Student: The target is a glutaredoxin domain-containing protein from Pentapetalae: MCHCSYCIKESDEFCTYIVVDHQDLKMEKVTRLASEKGVVIFTKSSCCLCYAVNILFQEIGVSPVVHEIDQDPDGREMEKALMRLGCNAPVPAVFIGGKLMGSTNEIMSMHLSGSLTQLLKPYQTSLS

The starting binder is an antibody Fv: VH: QVQLVQSGAEVKKPGASVKVSCKASGYTFYFQFVNWVRQAPGQGLEWMGDIGIEVDFVQYDKKFQGRVTMTRDTSISTAYMELSRLRSDDTAVYYCARPASPSLRQRTFAVWGQGTTVTVSS VL: DIQMTQSPSFLSASVGDRVTITCRASQGINNNLAWYQQKPEKAPKRLIYAASNLDSGVPSRFSGSGSGTEFTLTISSLQPEDFATYYCQQGSLITSTFGQGTKLEIK

This is the structural model for those sequences.
């Protein structure tokens, strides 16, 4: 809800709390992009694991919306936001239905258990 | 801070349905997911599923698939859980609960509703 | 599915004692584990998240440790208000599973 930026003037007690929120504006961009489609993946253009995860979704019959953060002017700040959400790699970062699922290891684990295919049923296209 | 306020206690007969509401008030965040958890008398906690408030996401634990339906009304920040074809062993306290943030490290439930007692008896 | 097993199911201890409750996961869950305290007729209250992080307002006598499959909740010096049932919970990406609970009584 309320976010604060770091104060240009030296903060006594109040400005410090205001300043912190500039980083959170890029968090809001990440959350907005992640919520626009059924399956959303944040990637970088040179990321082999990102490509592999995208192919896995296509083989399951899902076409993710891909956001290449290294092509976005806010890319570095979006990267920090993803890391704050717990994506340490930080890409690929996979959202399904707006819920953050994790990165390559989490997605592959869900696939091997069969959980991923079950979760993705509402988002599948007629590619079978 | 965020509070979750649930609808009042219900008494139902076997075969009926019950719909419990959970209204979020106070400060809210993006990526809110309401979880439903029940607890039969003298028993432990049992997760039933979750639903997104601002996003189109829902999932159910397999034990309840086919009998549970979760819905929401985003305009009043309210989630609903409906359990159909009630049996006496559905007698329980039903809680809504949510994480403090969307972070992967905070998937467990910081905020709980007060609980709604549902009694199923003939 | 990930099963969570708590031990002991029941524990009786005196004020001032050090109490340890354990939770075992049927497969690795990294640090995706929380501990809850529940008093009669009340909703659960989360004490610890991500295995070892104390929630705000939780007394420092509570601590959590462990990773992978084995986890502990420790109360360093038991107080009368700590009488409650304690649950662990794994918070995986798809499902959530609670341990069966540990009832702690103070003598």
């Amino acid at each position: 809800m309320c976010h604060c930026s770091y104060c240009i003037k030296e903060s006594d007690e109040f400005c410090t709390y205001i300043v912190v929120d500039h980083q959170d504006l890029k968090m809001e961009k990440v959350t907005r992009l992640a919520s626009e489609k059924g399956v959303v993946i944040f990637t970088k253009s040179s990321c082999c694991l990102c490509y592999a995860v995208n192919i896995l979704f296509q083989e399951i019959g899902v076409s993710p919306v891909v956001h290449e953060i290294d092509q976005d002017p806010d890319g570095r700040e979006m990267e920090k936001a993803l890391m704050r959400l717990g994506c340490n790699a930080p890409v690929p970062a996979v959202f399904i239905g707006g819920k953050l699922m994790g990165s390559t290891n989490e997605i592959m684990s869900m696939h091997l258990s069969g959980s991923l295919t079950q979760l993705l049923k509402p988002y599948q296209t007629s590619l079978s | 801070q965020v509070q979750l306020v649930q609808s009042g206690a219900e008494v139902k007969k076997p075969g009926a349905s019950v719909k419990v509401s959970c209204k979020a008030s106070g400060y809210t965040f993006y990526f809110q997911f309401v979880n439903w958890v029940r607890q039969a008398p003298g028993q432990g906690l049992e997760w039933m599923g979750d639903i997104g408030i601002e996003v189109d996401f829902v999932q159910y634990d397999k034990k309840f698939q086919g009998r549970v339906t979760m819905t929401r009304d985003t305009s009043i920040s309210t989630a609903y859980m409906e359990l159909s074809r009630l049996r006496s062993d559905d007698t329980a306290v039903y809680y809504c609960a949510r994480p403090a943030s969307p972070s992967l490290r905070q998937r467990t439930f910081a905020v709980w509703g007060q609980g709604t007692t549902v009694t199923v008896s003939s | 599915d990930i099963q969570m097993t708590q031990s002991p199911s029941f524990l009786s201890a005196s004020v001032g004692d050090r109490v340890t409750i354990t939770c075992r996961a049927s497969q690795g869950i990294n640090n995706n584990l929380a501990w809850y305290q529940q008093k009669p007729e009340k909703a659960p209250k989360r004490l610890i998240y991500a295995a070892s992080n104390l929630d705000s307002g939780v007394p420092s006598r509570f601590s959590g440790s462990g990773s992978g499959t084995e986890f502990t909740l420790t109360i360093s010096s038991l107080q009368p208000e700590d009488f409650a049932t304690y649950y662990c919970q794994q918070g995986s990406l798809i499902t959530s599973t609670f341990g069966q609970g540990t009832k702690l009584e103070i003598k």

Where do they meet?

Tutor: The site centers on the target's strand from Lys99 to Gly102 and the preceding turn at Gly98, flanked by helices bearing Thr31, Ser35, Leu85, Met110 and Leu119. Antibody residues carry HC or LC for the heavy or light chain, each numbered sequentially, and unlabelled residues are the target's. All structures and outcomes here are computed predictions, not assay measurements.

Student: What happens in the first trial, HC R107L in CDR-H3?

Tutor: It is predicted to diminish binding sharply. HC Arg107 hydrogen-bonds to the backbone of Leu100, despite lying near the similarly charged Lys99. Leucine's side chain cannot make that bond, which may matter, but the variant has no reliable pose to inspect.

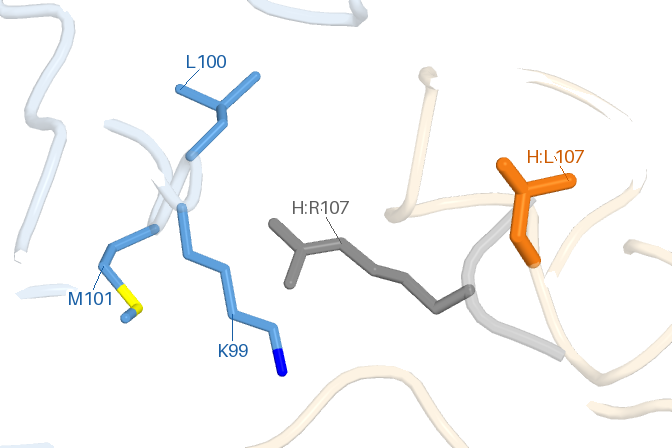
HC R107L is overlaid on the earlier pose near Lys99, Leu100 and Met101, with the old side chain gray, the new one orange and target residues blue. Throughout, dashed lines are the polar contacts of just the one model drawn; some don't hold up in repeat predictions, and the text doesn't count them.

Student: What about HC Y27T with HC L104V?

Tutor: The pair scores far below the start, with no dependable placement. HC Tyr27 in CDR-H1 has no stable target contact, whereas HC Leu104 in CDR-H3 forms a backbone hydrogen bond with Leu85 and rests against Gly86 and Leu100. The shorter valine may fit poorly there, though either substitution could be responsible.

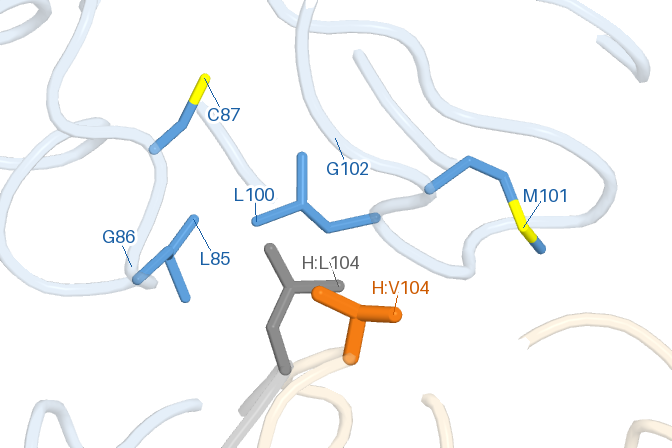
HC L104V is shown with Leu85, Gly86 and Leu100.

Student: And HC V55I together with HC R107K?

Tutor: This is computed to be strongly unfavorable, so the start remains the current lead. HC Val55 in CDR-H2 touches Gly98, where isoleucine would add bulk, and lysine keeps the charge of HC Arg107 but not its hydrogen-bonding geometry. With two changes and an uncertain pose, the cause stays open.

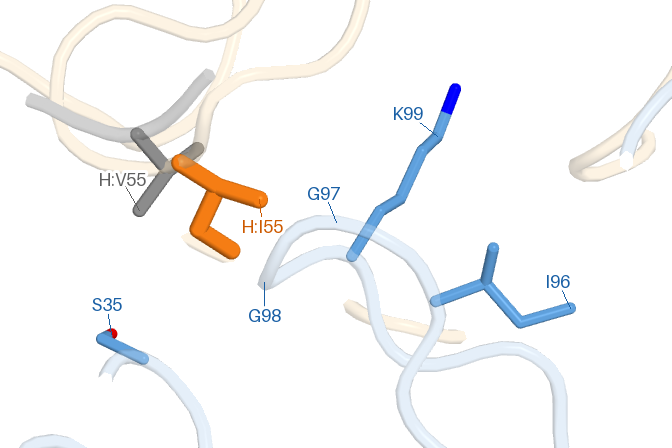
HC V55I is overlaid on the earlier pose near Gly97 and Gly98.

Student: How does LC L93P in CDR-L3 fare?

Tutor: It is predicted to boost binding and becomes the current lead. LC Leu93 lies against Met101, Glu106 and Met110. Proline keeps only Met101 of these, but its backbone gains a hydrogen bond to Lys99, perhaps because the ring holds the loop in a suitable shape. HC Phe33 also reaches Gly98, and LC Ile94 reaches Ser115.

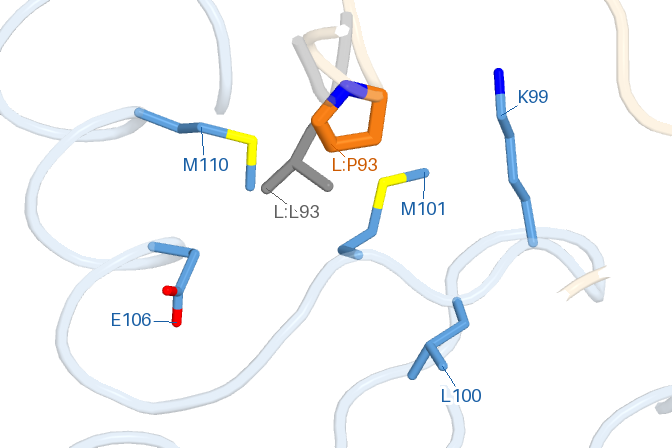
LC L93P is shown with Lys99, Met101, Glu106 and Met110.

Student: What does HC L104S do?

Tutor: The variant is predicted to bind much more weakly. In the current lead, HC Leu104 covers Gly86, Leu100 and Gly102. Small, polar serine probably cannot replace that nonpolar surface, and no clear pose emerges.

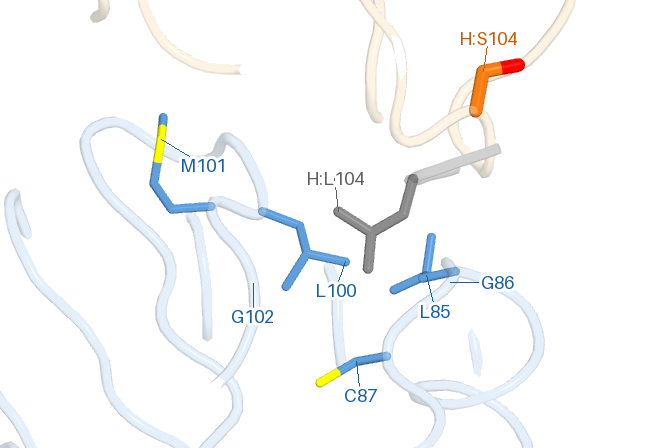
HC L104S is shown with Gly86, Leu100 and Gly102.

Student: And HC D50L in CDR-H2?

Tutor: It scores far below the current lead. HC Asp50 forms a salt bridge with Lys99, which leucine cannot do. The new pose is uncertain, but depriving the lysine of its charge partner is a likely cost.

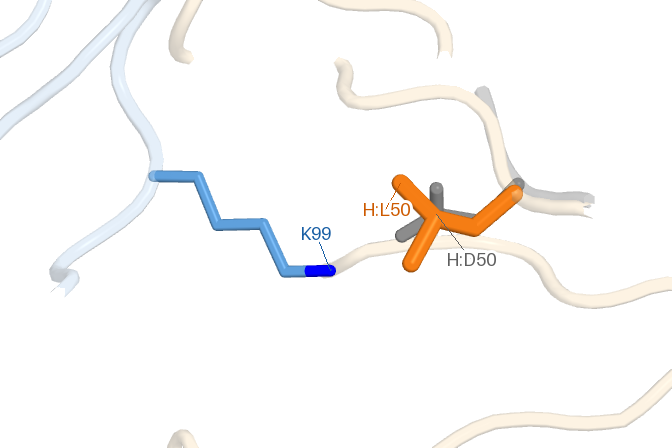
HC D50L is overlaid on the earlier pose beside Lys99.

Student: What comes of combining HC F31N and HC R107Q?

Tutor: Together they are predicted to boost binding greatly, and both enter the current lead. In CDR-H1, HC Phe31 leans on Thr31, Ala34 and Ser35, while asparagine hydrogen-bonds to Ser35 and the Gly98 backbone, apparently suiting this polar patch. HC Gln107 gives up arginine's bonds to the Leu100 and Met101 backbones and only grazes Lys99. HC Tyr30 also leaves Thr31, and HC Val55 leaves Gly98. This trial alone cannot divide the credit.

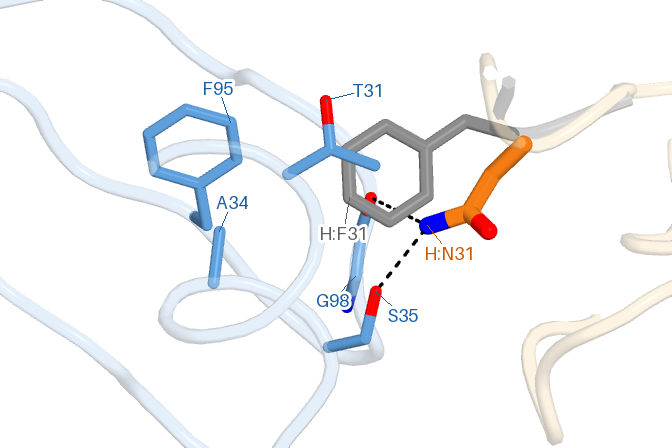
HC F31N is shown with Thr31, Ala34, Ser35 and Gly98.

Student: How about HC P102L in CDR-H3?

Tutor: That is computed to be highly unfavorable. HC Pro102 sits against Leu85, whereas leucine merely brushes Thr31, Leu85 and Leu100. HC Val55 picks up Gly97, but proline's compact fit or rigidity seems to matter more.

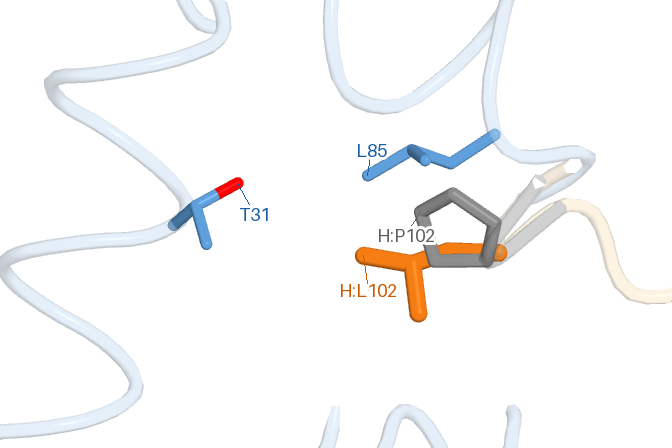
HC P102L is shown with Thr31 and Leu85.

Student: What if HC N31F restores the phenylalanine?

Tutor: It scores far below the current lead and yields no trustworthy pose. Phenylalanine's ring cannot make the hydrogen bonds to Ser35 and Gly98. This isolates HC Asn31 as important alongside HC Gln107, without showing whether the glutamine itself helps.

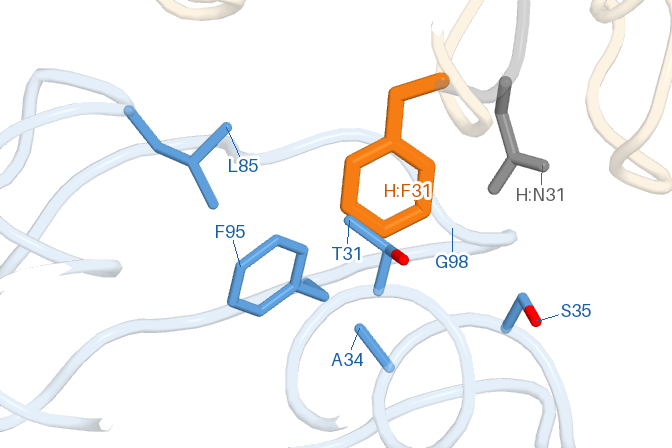
HC N31F is shown with Thr31, Ser35 and Gly98.

Student: And HC Y30T with LC I94Y?

Tutor: This pair is predicted to diminish binding steeply. HC Tyr30 touches Met27, while threonine finds no lasting partner. LC Ile94 spans Met110, Ser115 and Leu119, while tyrosine retains only Met110. HC Pro102 also loses Leu85. Packing thins on both chains, so neither substitution can take the blame alone.

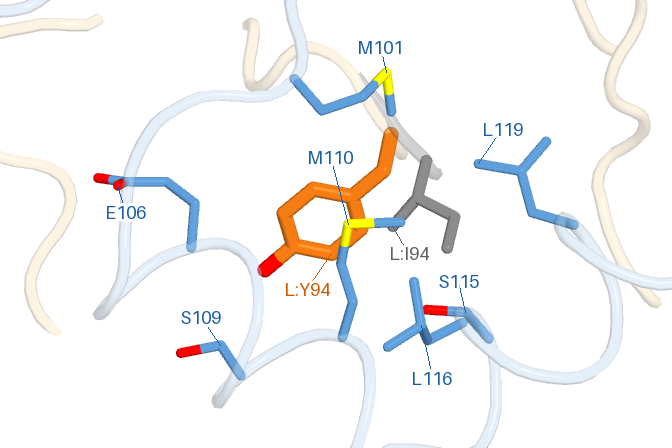
LC I94Y is shown with Met110, Ser115 and Leu119.

Student: What is the effect of HC R105V in CDR-H3?

Tutor: The variant is predicted to bind more weakly. HC Arg105 hydrogen-bonds to the Arg84 backbone, whereas valine settles against Leu100, Met101 and Gly102 in a shifted pose. HC Leu104 loses Gly86 and Leu100, and HC Asp56 loses its bond to Tyr123, so the new packing apparently fails to compensate.

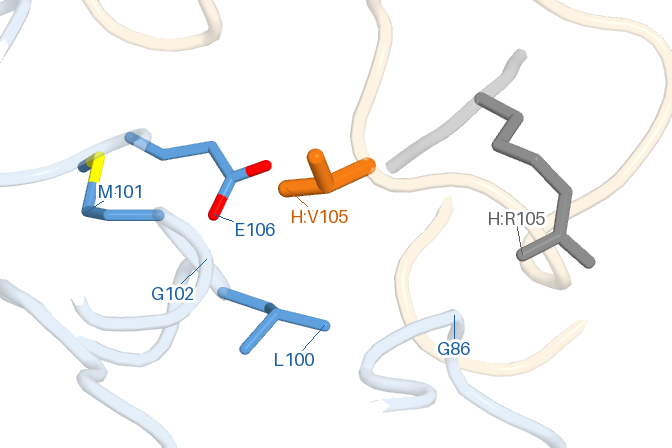
HC R105V is shown near Leu100, Met101 and Gly102, with the old binder overlaid on the new pose.

Student: And next door, HC Q106D?

Tutor: It is computed to be favorable and joins the current lead. Neither side chain makes a persistent target contact. HC Arg105 gains Gly86, while LC Ile94 loses Ser115 and Leu119. These contacts do not clearly explain the gain, though an effect on loop shape is possible.

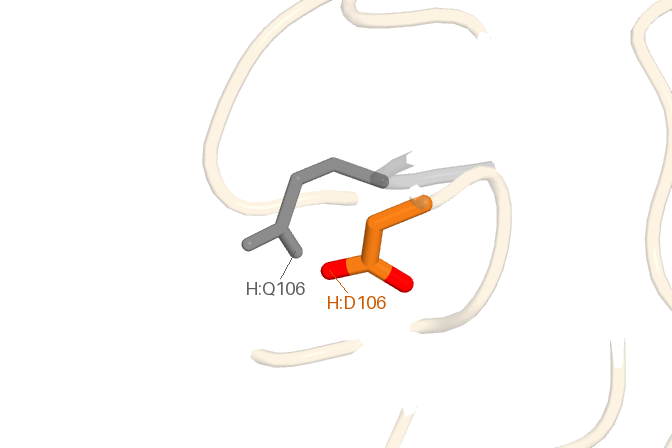
HC Q106D is shown with no target residue close enough to draw.

Student: How does HC L104Y compare?

Tutor: It scores below the current lead. Tyrosine keeps leucine's contacts, adds Cys87 and hydrogen-bonds to Glu106. Across the site, however, HC Asn31 loses its bonds to Ser35 and Gly98, and HC Phe29 leaves Glu28. Fitting the larger ring may cost more elsewhere than it gains locally.

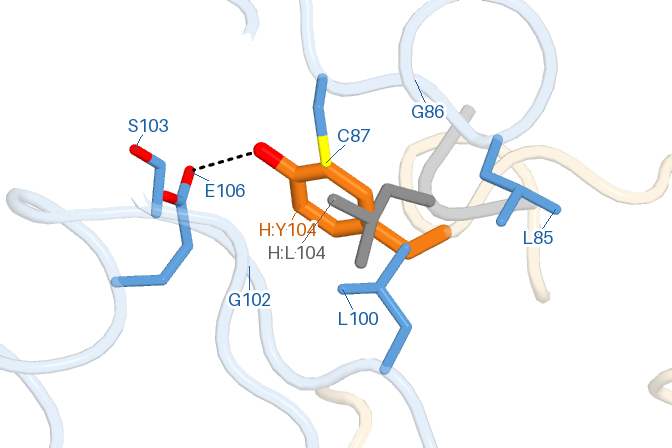
HC L104Y is shown with Leu85, Cys87, Leu100 and Glu106.

Student: What about LC I94T?

Tutor: Predicted binding is essentially unchanged, and the current lead keeps isoleucine. Both side chains touch Met110, suggesting that a small branched residue suffices. HC Phe29 loses Glu28 and HC Asn31 loses its Gly98 bond, with no evident net penalty.

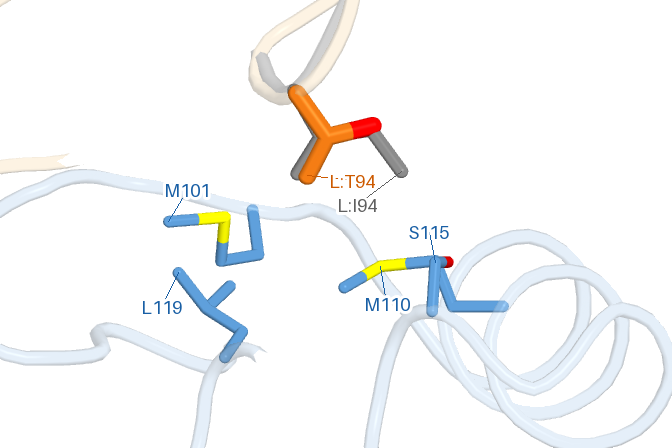
LC I94T is shown with Met101, Met110, Ser115 and Leu119.

Student: And LC P93D?

Tutor: It is predicted to diminish binding substantially. Aspartate trades proline's contacts with Lys99 and Met101 for hydrogen bonds to Ser113 and Ser115, and the antibody shifts. LC Asp1 and LC Gln27 gain contacts, but HC Asn31 loses its hydrogen bonds. The new contacts seem a poor exchange for the old anchors.

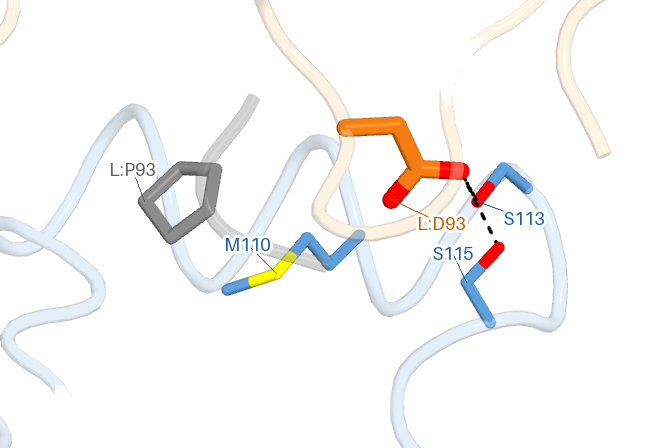
LC P93D is shown near Met110, Ser113 and Ser115, with the old binder overlaid on the new pose.

Student: What happens with HC F33D plus LC I94W?

Tutor: The combination is computed to be very unfavorable. HC Phe33 in CDR-H1 lies over Gly98 and Lys99, and aspartate gives up Gly98 while adding a salt bridge to Lys99. LC Trp94 keeps Met110 and adds Glu106. HC Asn31 again loses its hydrogen bonds, which may outweigh those gains, but the two substitutions cannot be separated.

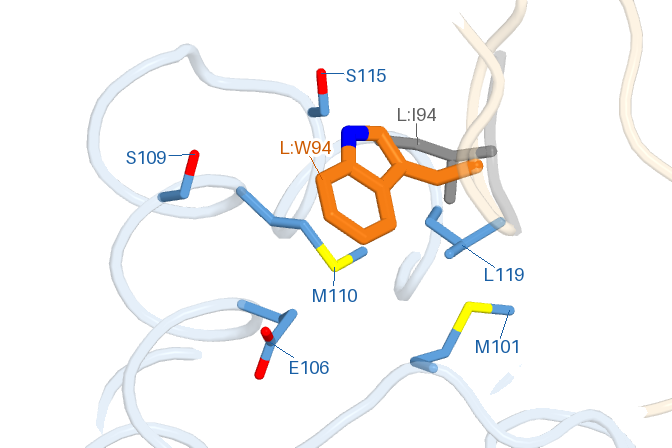
LC I94W is shown with Glu106 and Met110.

Student: Which design ranks highest overall?

Tutor: The one carrying LC L93P, HC F31N, HC Q106D and HC R107Q, which is predicted to bind far more tightly than the start: VH: QVQLVQSGAEVKKPGASVKVSCKASGYTFYNQFVNWVRQAPGQGLEWMGDIGIEVDFVQYDKKFQGRVTMTRDTSISTAYMELSRLRSDDTAVYYCARPASPSLRDQTFAVWGQGTTVTVSS VL: DIQMTQSPSFLSASVGDRVTITCRASQGINNNLAWYQQKPEKAPKRLIYAASNLDSGVPSRFSGSGSGTEFTLTISSLQPEDFATYYCQQGSPITSTFGQGTKLEIK

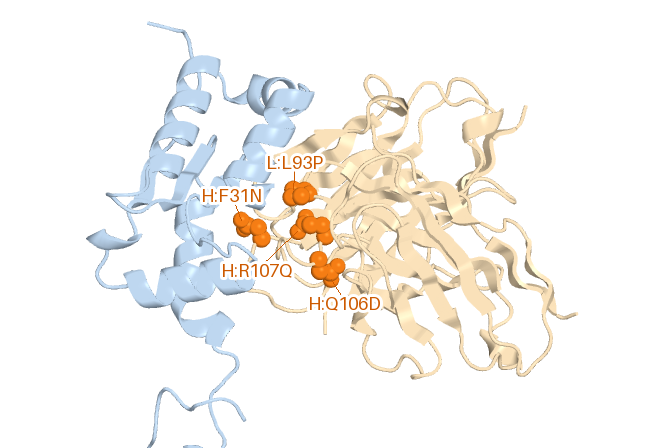
The final complex is shown with the target pale blue, the binder pale orange and the side chains that differ from the start as orange spheres.

Student: So what does this target want from a binder?

Tutor: The predictions favor surrounding Lys99 with an acid at HC Asp50, aromatic rings at HC Phe33 and HC Phe57, and a backbone hydrogen bond from LC Pro93. They favor a small amide at HC Asn31 for Ser35 and Gly98. Around Leu85, they prefer compact HC Pro102, aliphatic HC Leu104 and HC Arg105 donating hydrogen bonds to the target's backbone, with HC Asp106 apparently helping indirectly. Against Met110, LC Ile94 or threonine serves.

They disfavor removing the acid beside Lys99, shrinking or enlarging HC Leu104, and adding contacts at the expense of those at HC Asn31. Large aromatics in place of LC Ile94 also look risky, although they appear only in paired substitutions.